Mutating an antibody Fv against a Sphingomonadales antibiotic biosynthesis monooxygenase

The starting design was an antibody Fv that sat across a largely helical face of this monooxygenase. Every structure and binding effect described here was computed, and none was measured.

Target: MIRSARWIELVACPGRERDVAAFLIDALPVAQRDEGVRCWFGIRLDHSTFAIFYAFDSGEVGEAQFSAAFAEVLKDRSGSLLSQEPKIRSADVLAAKLREGD

Starting design: VH: QVQLVQSGAEVKKPGASVKVSCKASGYTSTKDLINWVRQAPGQGLEWIGVIFPKSGSTWLDQKFKDRVTITVDKSTSTAYMELSSLRSEDTAVYYCARRDISNFYFDYWGQGTLVTVSS VL: EIVLTQSPATLSLSPGERATLSCRASESFEGRKYSILNWFQQKPGQPPKLLIHATSTLASGVPSRFSGSGSGTDFTLTISSLEPEDFAVYFCQQIILLLSTFGGGTKVEIK

Here is the predicted structure of the unmutated complex.
Amino acid sequence: MIRSARWIELVACPGRERDVAAFLIDALPVAQRDEGVRCWFGIRLDHSTFAIFYAFDSGEVGEAQFSAAFAEVLKDRSGSLLSQEPKIRSADVLAAKLREGD
Amino acid sequence: QVQLVQSGAEVKKPGASVKVSCKASGYTSTKDLINWVRQAPGQGLEWIGVIFPKSGSTWLDQKFKDRVTITVDKSTSTAYMELSSLRSEDTAVYYCARRDISNFYFDYWGQGTLVTVSS
Amino acid sequence: EIVLTQSPATLSLSPGERATLSCRASESFEGRKYSILNWFQQKPGQPPKLLIHATSTLASGVPSRFSGSGSGTDFTLTISSLEPEDFAVYFCQQIILLLSTFGGGTKVEIK
């Protein structure tokens, strides 16, 4: 039963929005490898603001969804692709609907 | 220059576990990733998983998730890959390979560790 | 799941000939900045050696007779004129962020 979720806000530096979008697209295969993750969404909220939303059955799932390793991937020679540290929010799931087999 | 030195060959029976070590020496970095790859006799390369030693986080191929544990001892710069519930088809050479996380290639490989699973 | 399919399985050629090796990905690399295709050479009893990273960039110390190209789902390794030391097995590899997948390999053998 889905009981927990996380919302991770990612704010791109000016001019780096495409790189953050590309990261989210490439992160899907990684998320699919985490069996505890029941649903996962890479989201673009506006021009510079992105998010990851995912939900899971137990409290210890998905630590790798955003870790120090991913923070290092989101850097290049110019520094971080993000204008601020990722903002992580944990949530209790009060209700959920997922189609079986999707 | 980085060197990866792996533990010696092992012979195991079905159902046992094996733990292969990979010690990094020379120039190392907190941005290193240590990957594990195997190759059965006459077969291709098969990626097993990776560890980021700085955080201890790991990512595994799905076929190995229930049987493989990858760990690191930072004080000795040594990574470990443990494969449990061994079967004859697990007979292979097991490699560790280094990647700088900012680069998207494996630039240094260990010499390989032959694991033979036979009754 | 992403699968890399290499062809041919075996390529029988003589020294001095051109070798062309194919790697096909099950999903397109287009729009995927953190999905990278590499090529490795492996000789018997040795670990793989990096030849080309990021489709076309030669690794340090790799002779200029090696070249890589491709986009989307189709990638090619070319050896312009085979030397005796080039008879080996060649693997393509995809890296997606922290994950990796290898192709089945192409053996280049002496005719």

Numbering is sequential along each chain, and residues without a chain label are the target's. Light-chain Y34 and L97 lay against the helix carrying F23 and D26, while heavy-chain F52, W59 and I101 gathered around A69. Each candidate was built on the incumbent, the best design so far, and compared with it.

The first candidate combined heavy-chain S to N at position 55 with light-chain Y to L at position 34, and scored far below the incumbent. The tyrosine had touched A22, F23, D26 and V73, a span leucine might struggle to cover, but no reliable pose emerged to confirm that.

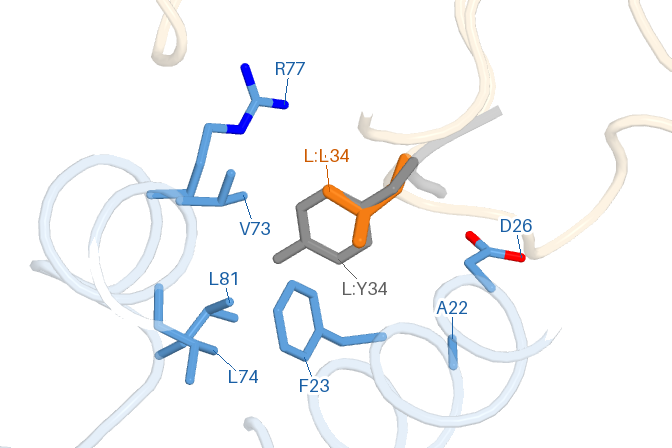
Light-chain Y to L at position 34 near F23, D26 and V73, with the old side chain gray, the new one orange and target residues blue. The close-ups each come from a single predicted structure, whose polar contacts are dashed; only those that persist from model to model count as bonds in the text.

Heavy-chain S to Q at position 57 with light-chain L to W at position 97 was predicted to weaken binding greatly. The serine had hydrogen-bonded to E63, and the leucine had nestled among F23, D26, A27 and V30. Tryptophan may have crowded that site, though the complex was too uncertain to tell.

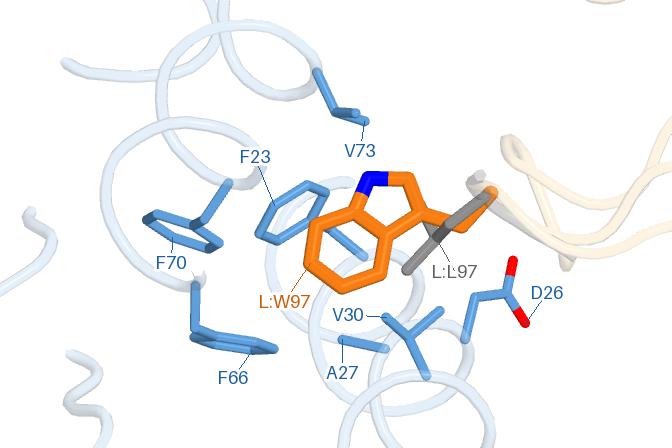
Light-chain L to W at position 97 near F23, A27 and V30.

Next came heavy-chain I to N at position 101 and F to L at position 104, plus light-chain Y to R at position 34, a set far inferior by the score. No trustworthy pose resulted. The isoleucine and tyrosine had both covered V73, so polar replacements plausibly cost hydrophobic contact.

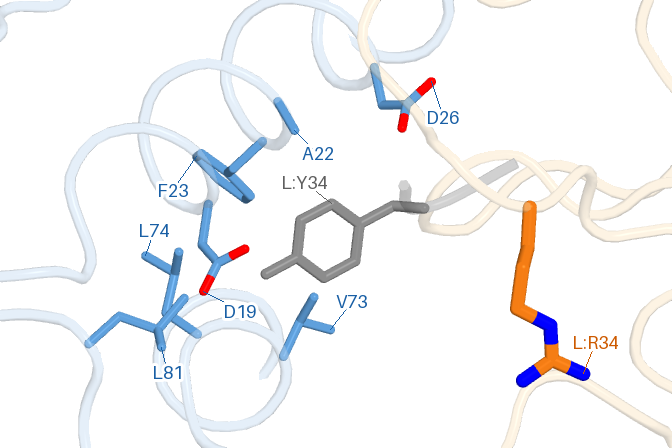
Light-chain Y to R at position 34, laid onto the earlier pose near F23, D26 and V73.

Heavy-chain W to Y at position 59 and I to F at position 101, with light-chain K to N at position 33, scored above the incumbent and replaced it. The pose shifted. Where tryptophan had touched A64 and A69, tyrosine lay against V30, R33 and D34, hydrogen-bonding to D34. The phenylalanine reached a hydrophobic patch of A69, F70 and V73. The asparagine gave up a salt bridge to D19 but escaped the like charge of R16, and hydrogen-bonded with R77 and G79. Any of these could have contributed.

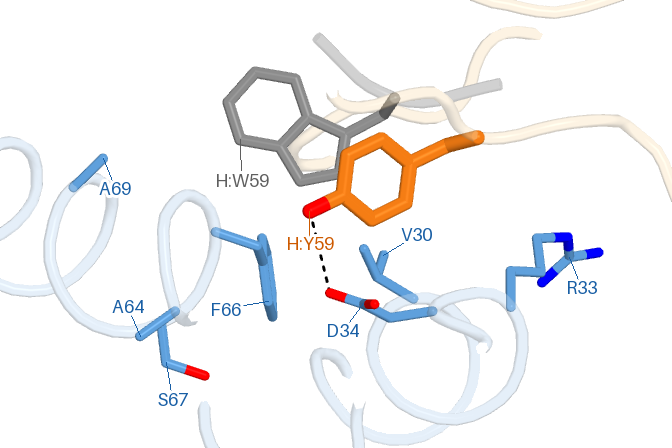
Heavy-chain W to Y at position 59 near V30, R33 and D34.

Heavy-chain Y to W at position 59, with light-chain N to E at position 33 and Y to F at position 34, was expected to hurt badly. In a shifted pose, the tyrosines' hydrogen bonds to D34, D26 and the F23 backbone were gone. The glutamate paired with R16 but sat near negatively charged D19.

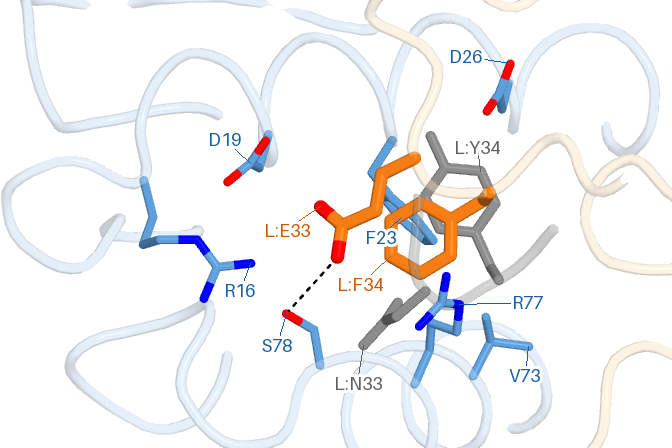
Light-chain N to E at position 33 and Y to F at position 34 near R16, D19, F23 and D26.

Light-chain N to E at position 33 with light-chain S to I at position 35 was predicted to strengthen binding, and became the incumbent. As the pose adjusted, the glutamate formed a salt bridge with R16, kept the backbone hydrogen bond to R77 and added a hydrogen bond to S80. Neither serine nor isoleucine made steady target contact, so charge pairing seemed the likelier explanation, although it was not isolated.

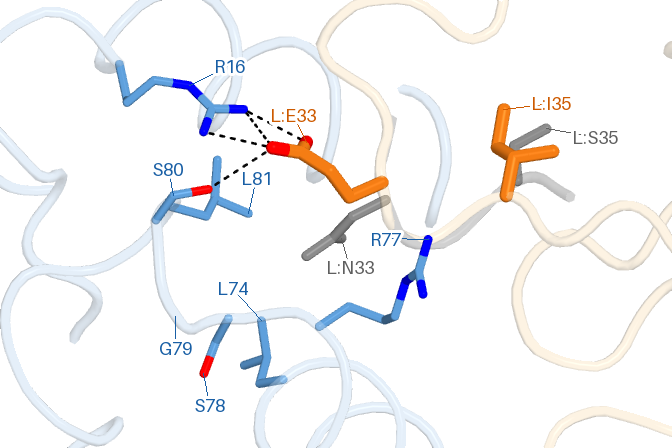
Light-chain N to E at position 33 and S to I at position 35 near R16, R77 and S80.

A candidate with heavy-chain S to W at position 57 and Y to V at position 59, plus light-chain L to F at position 99, was inferior by the score. Valine touched only R33, losing V30 and the D34 hydrogen bond. The tryptophan's new contacts with D34 and F66 apparently did not compensate, and the phenylalanine merely kept leucine's partners.

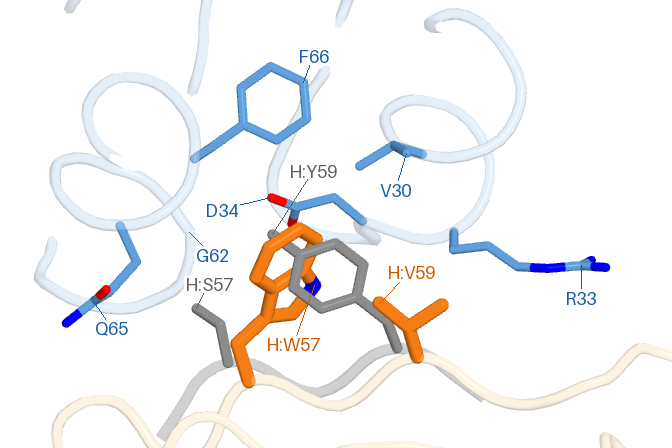
Heavy-chain S to W at position 57 and Y to V at position 59 near R33, D34 and F66.

Heavy-chain S to R at position 102, with light-chain I to P at position 96 and L to I at position 99, scored well below the incumbent. The arginine found no steady partner, the proline left D26, and the new isoleucine kept R33 but lost P29 and V30. The pose moved, suggesting that this light-chain loop had helped hold the Fv in place.

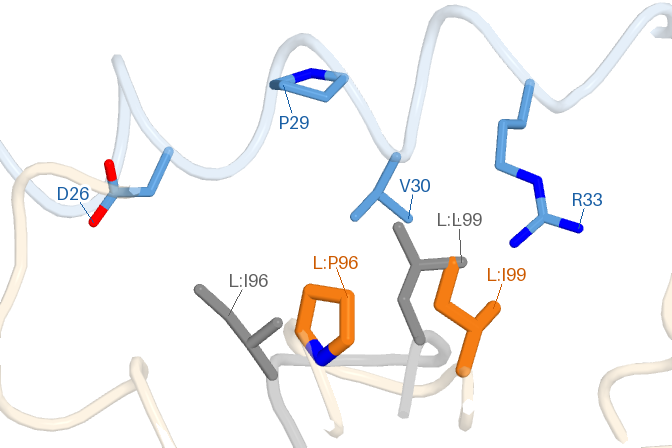
Light-chain I to P at position 96 and L to I at position 99 near D26, P29, V30 and R33.

Heavy-chain Y to W at position 59 and F to L at position 101, with light-chain E to I at position 33, were predicted to weaken binding sharply. Tryptophan hydrogen-bonded to the V30 backbone instead of D34, and leucine touched A69 and E72. Isoleucine reached L81 but could not keep the R16 salt bridge, probably a poor trade.

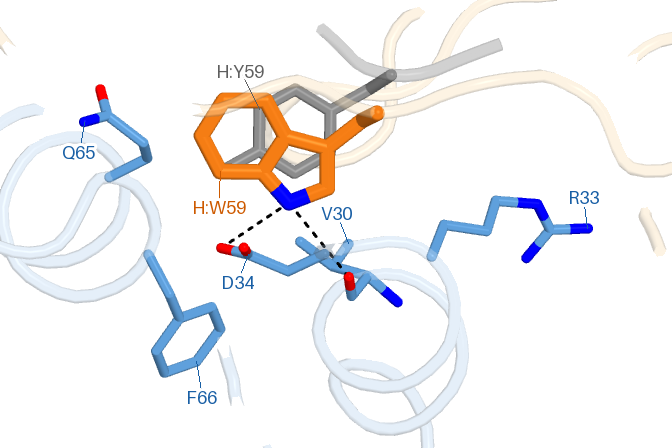
Heavy-chain Y to W at position 59 near V30, R33 and D34.

Heavy-chain L to R at position 33 and S to G at position 55, with light-chain L to I at position 97, proved far inferior by the score. The arginine only grazed V73 and D76, while the glycine backbone hydrogen-bonded to E72. In the shifted pose, both the isoleucine and heavy-chain Y59 were off V30, which may have been the cost.

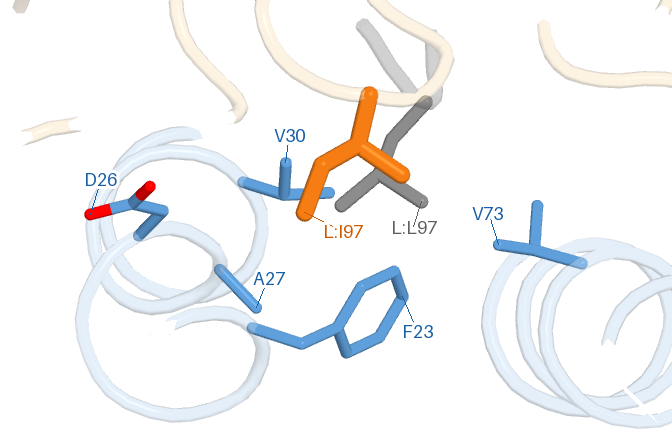
Light-chain L to I at position 97 near F23, A27 and V30.

Pairing heavy-chain Y to W at position 59 with light-chain Y to F at position 34 was expected to hurt. Tryptophan again lacked the D34 hydrogen bond. Phenylalanine, having no hydroxyl, lost the hydrogen bonds to F23 and D26 but gained contact with R77 and L81. Their separate effects could not be read from this pair.

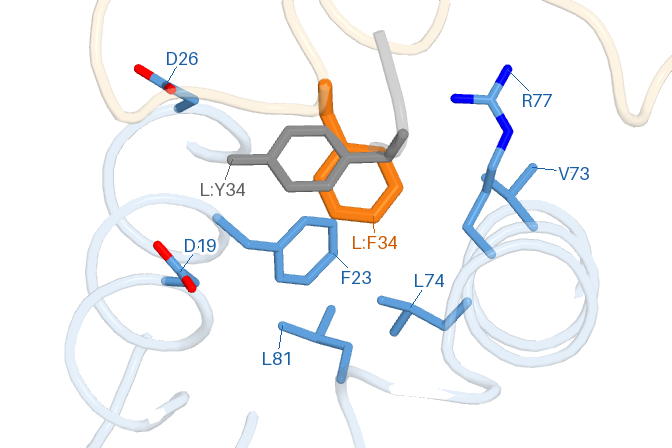
Light-chain Y to F at position 34 near F23, D26, R77 and L81.

Heavy-chain Y to L at position 59, F to Q at position 101 and N to R at position 103 together scored about level with the incumbent, which stayed. Leucine still covered V30, R33 and D34, the glutamine only brushed A68 and E72, and the arginine had no steady contact. The D34 hydrogen bond therefore seemed dispensable in this combination.

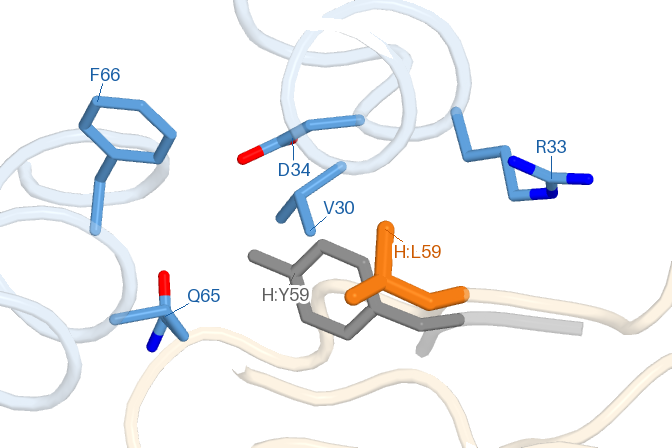
Heavy-chain Y to L at position 59 near V30, R33 and D34.

With heavy-chain S to G at position 57 and Y to W at position 59, the design scored far below the incumbent. The serine had rested on Q65 and the tyrosine beside D34, but without a dependable new pose, contacts could not explain the drop.

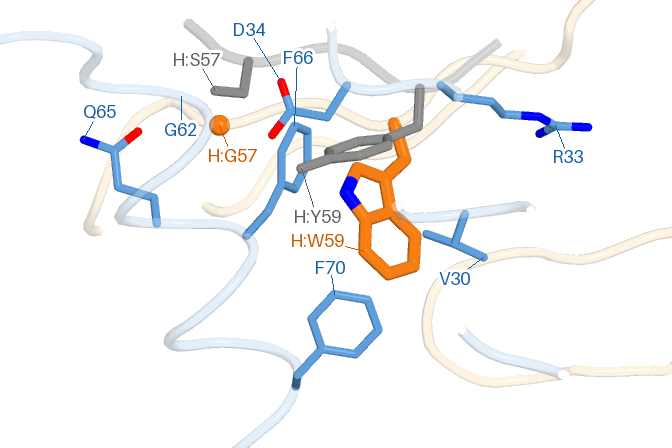
Heavy-chain S to G at position 57 and Y to W at position 59 near D34 and Q65.

Heavy-chain Y to W at position 59 and F to L at position 101, joined by light-chain L to A at position 99, were expected to hurt considerably. Tryptophan lost D34, and the new leucine sat on A69 and E72. Alanine, presumably too short, no longer reached P29, V30 or R33.

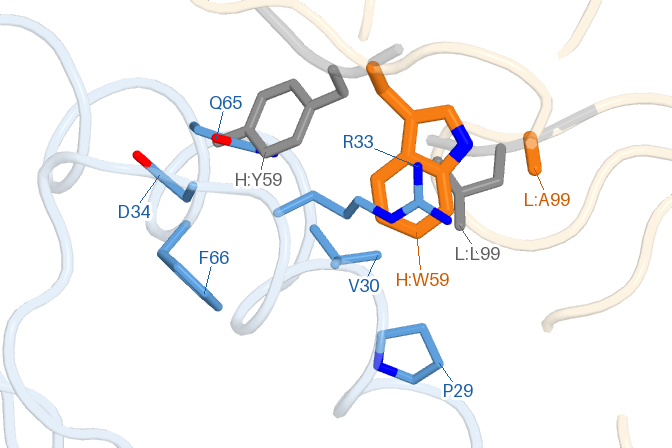
Heavy-chain Y to W at position 59 and light-chain L to A at position 99 near P29, V30 and R33.

Heavy-chain Y to H at position 59 plus light-chain L to F at position 99 was predicted to weaken binding. Both kept their predecessors' neighbors, though histidine hydrogen-bonded to the V30 backbone rather than D34. Contacts this similar explained little.

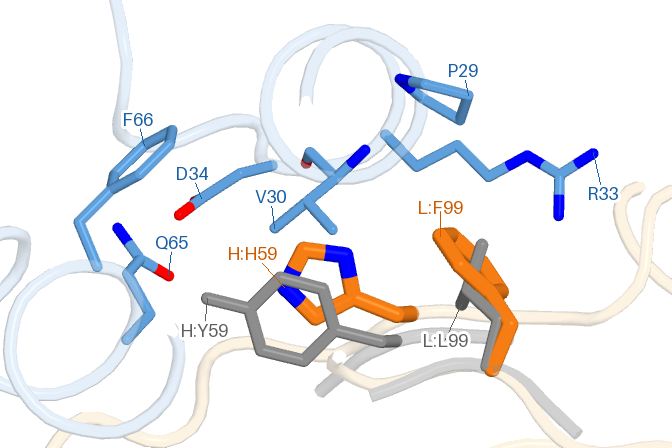
Heavy-chain Y to H at position 59 and light-chain L to F at position 99 near V30, R33 and D34.

Heavy-chain Y to H at position 59 and N to R at position 103, with light-chain I to M at position 36, also scored below the incumbent. Methionine touched R77 as isoleucine had, and arginine found no partner. Histidine stayed in place without the D34 hydrogen bond. Since leucine had managed without that bond, histidine's more polar ring may have suited V30 less well.

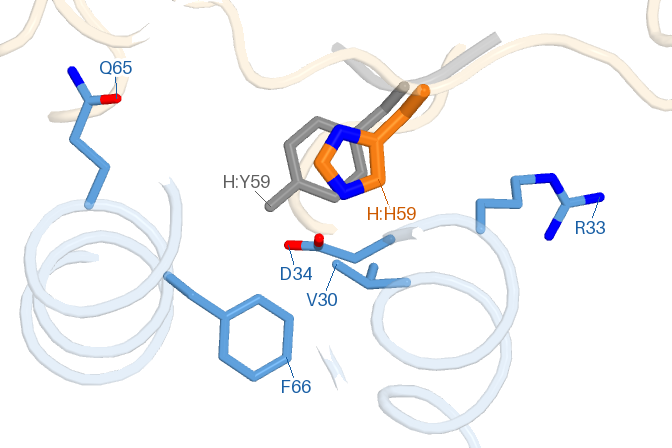
Heavy-chain Y to H at position 59 near V30, R33 and D34.

Heavy-chain S to A at position 55 and S to G at position 57, with light-chain Y to F at position 34, were superior by the score and were carried forward. Alanine stayed on Q65 while glycine nearly let go, perhaps making room for the shift that brought heavy-chain F52 and Y59 to F66. The new phenylalanine gave up tyrosine's hydrogen bonds and settled among F23, F70, L74, R77 and L81, mostly hydrophobic company. This phenylalanine and glycine had previously appeared only alongside heavy-chain W59, which may have masked their value.

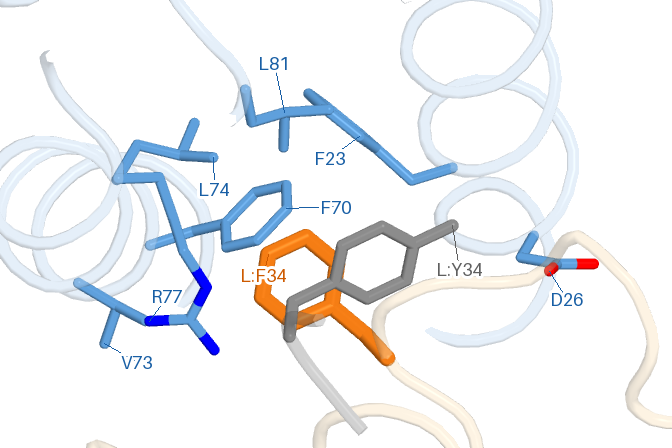
Light-chain Y to F at position 34 near F23, F70, L74 and L81.

Heavy-chain Y to R at position 59 and S to R at position 102, with light-chain L to K at position 99, were predicted to weaken binding severely. No credible pose was found. The tyrosine and leucine had both lain against V30 and R33, so positive charges there plausibly met repulsion and a poor hydrophobic fit.

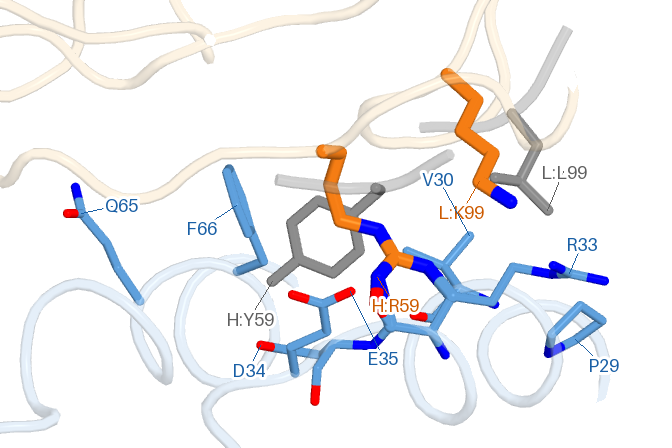
Heavy-chain Y to R at position 59 and light-chain L to K at position 99 near V30 and R33.

The best design overall carried heavy-chain A55, G57, Y59 and F101 with light-chain E33, F34 and I35. It scored far above the start, with a confidently predicted interface.

Final design: VH: QVQLVQSGAEVKKPGASVKVSCKASGYTSTKDLINWVRQAPGQGLEWIGVIFPKAGGTYLDQKFKDRVTITVDKSTSTAYMELSSLRSEDTAVYYCARRDFSNFYFDYWGQGTLVTVSS VL: EIVLTQSPATLSLSPGERATLSCRASESFEGREFIILNWFQQKPGQPPKLLIHATSTLASGVPSRFSGSGSGTDFTLTISSLEPEDFAVYFCQQIILLLSTFGGGTKVEIK

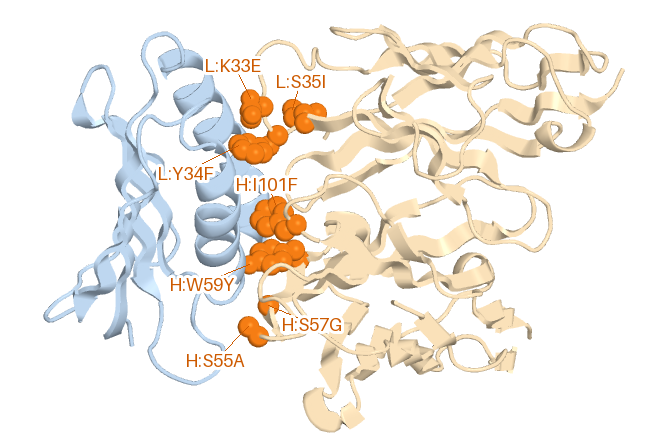
The whole final complex, with the target pale blue, the binder pale orange and side chains that differ from the start as orange spheres.

For this target, the predictions favored hydrophobic cover of F23, V30, F66 and F70, with complementary charges at the edge. Light-chain F34 and heavy-chain F52 and F101 supplied aromatic rings, although glutamine was tolerated at heavy-chain position 101 in one combination. Light-chain leucines at positions 97 to 99 surrounded V30. Light-chain E33 paired with R16 and R77, and light-chain R32 with D26. Heavy-chain position 59 favored tyrosine, which hydrogen-bonded to D34 and the F66 backbone, with leucine a possible alternative. Small residues suited heavy-chain positions 55 and 57.

The predictions argued against tryptophan, histidine or valine at heavy-chain position 59, positive charge near R33, nonaromatic residues at light-chain position 34, and replacing light-chain L97 or L99. Because mutations always came in groups, each of these preferences remained an inference.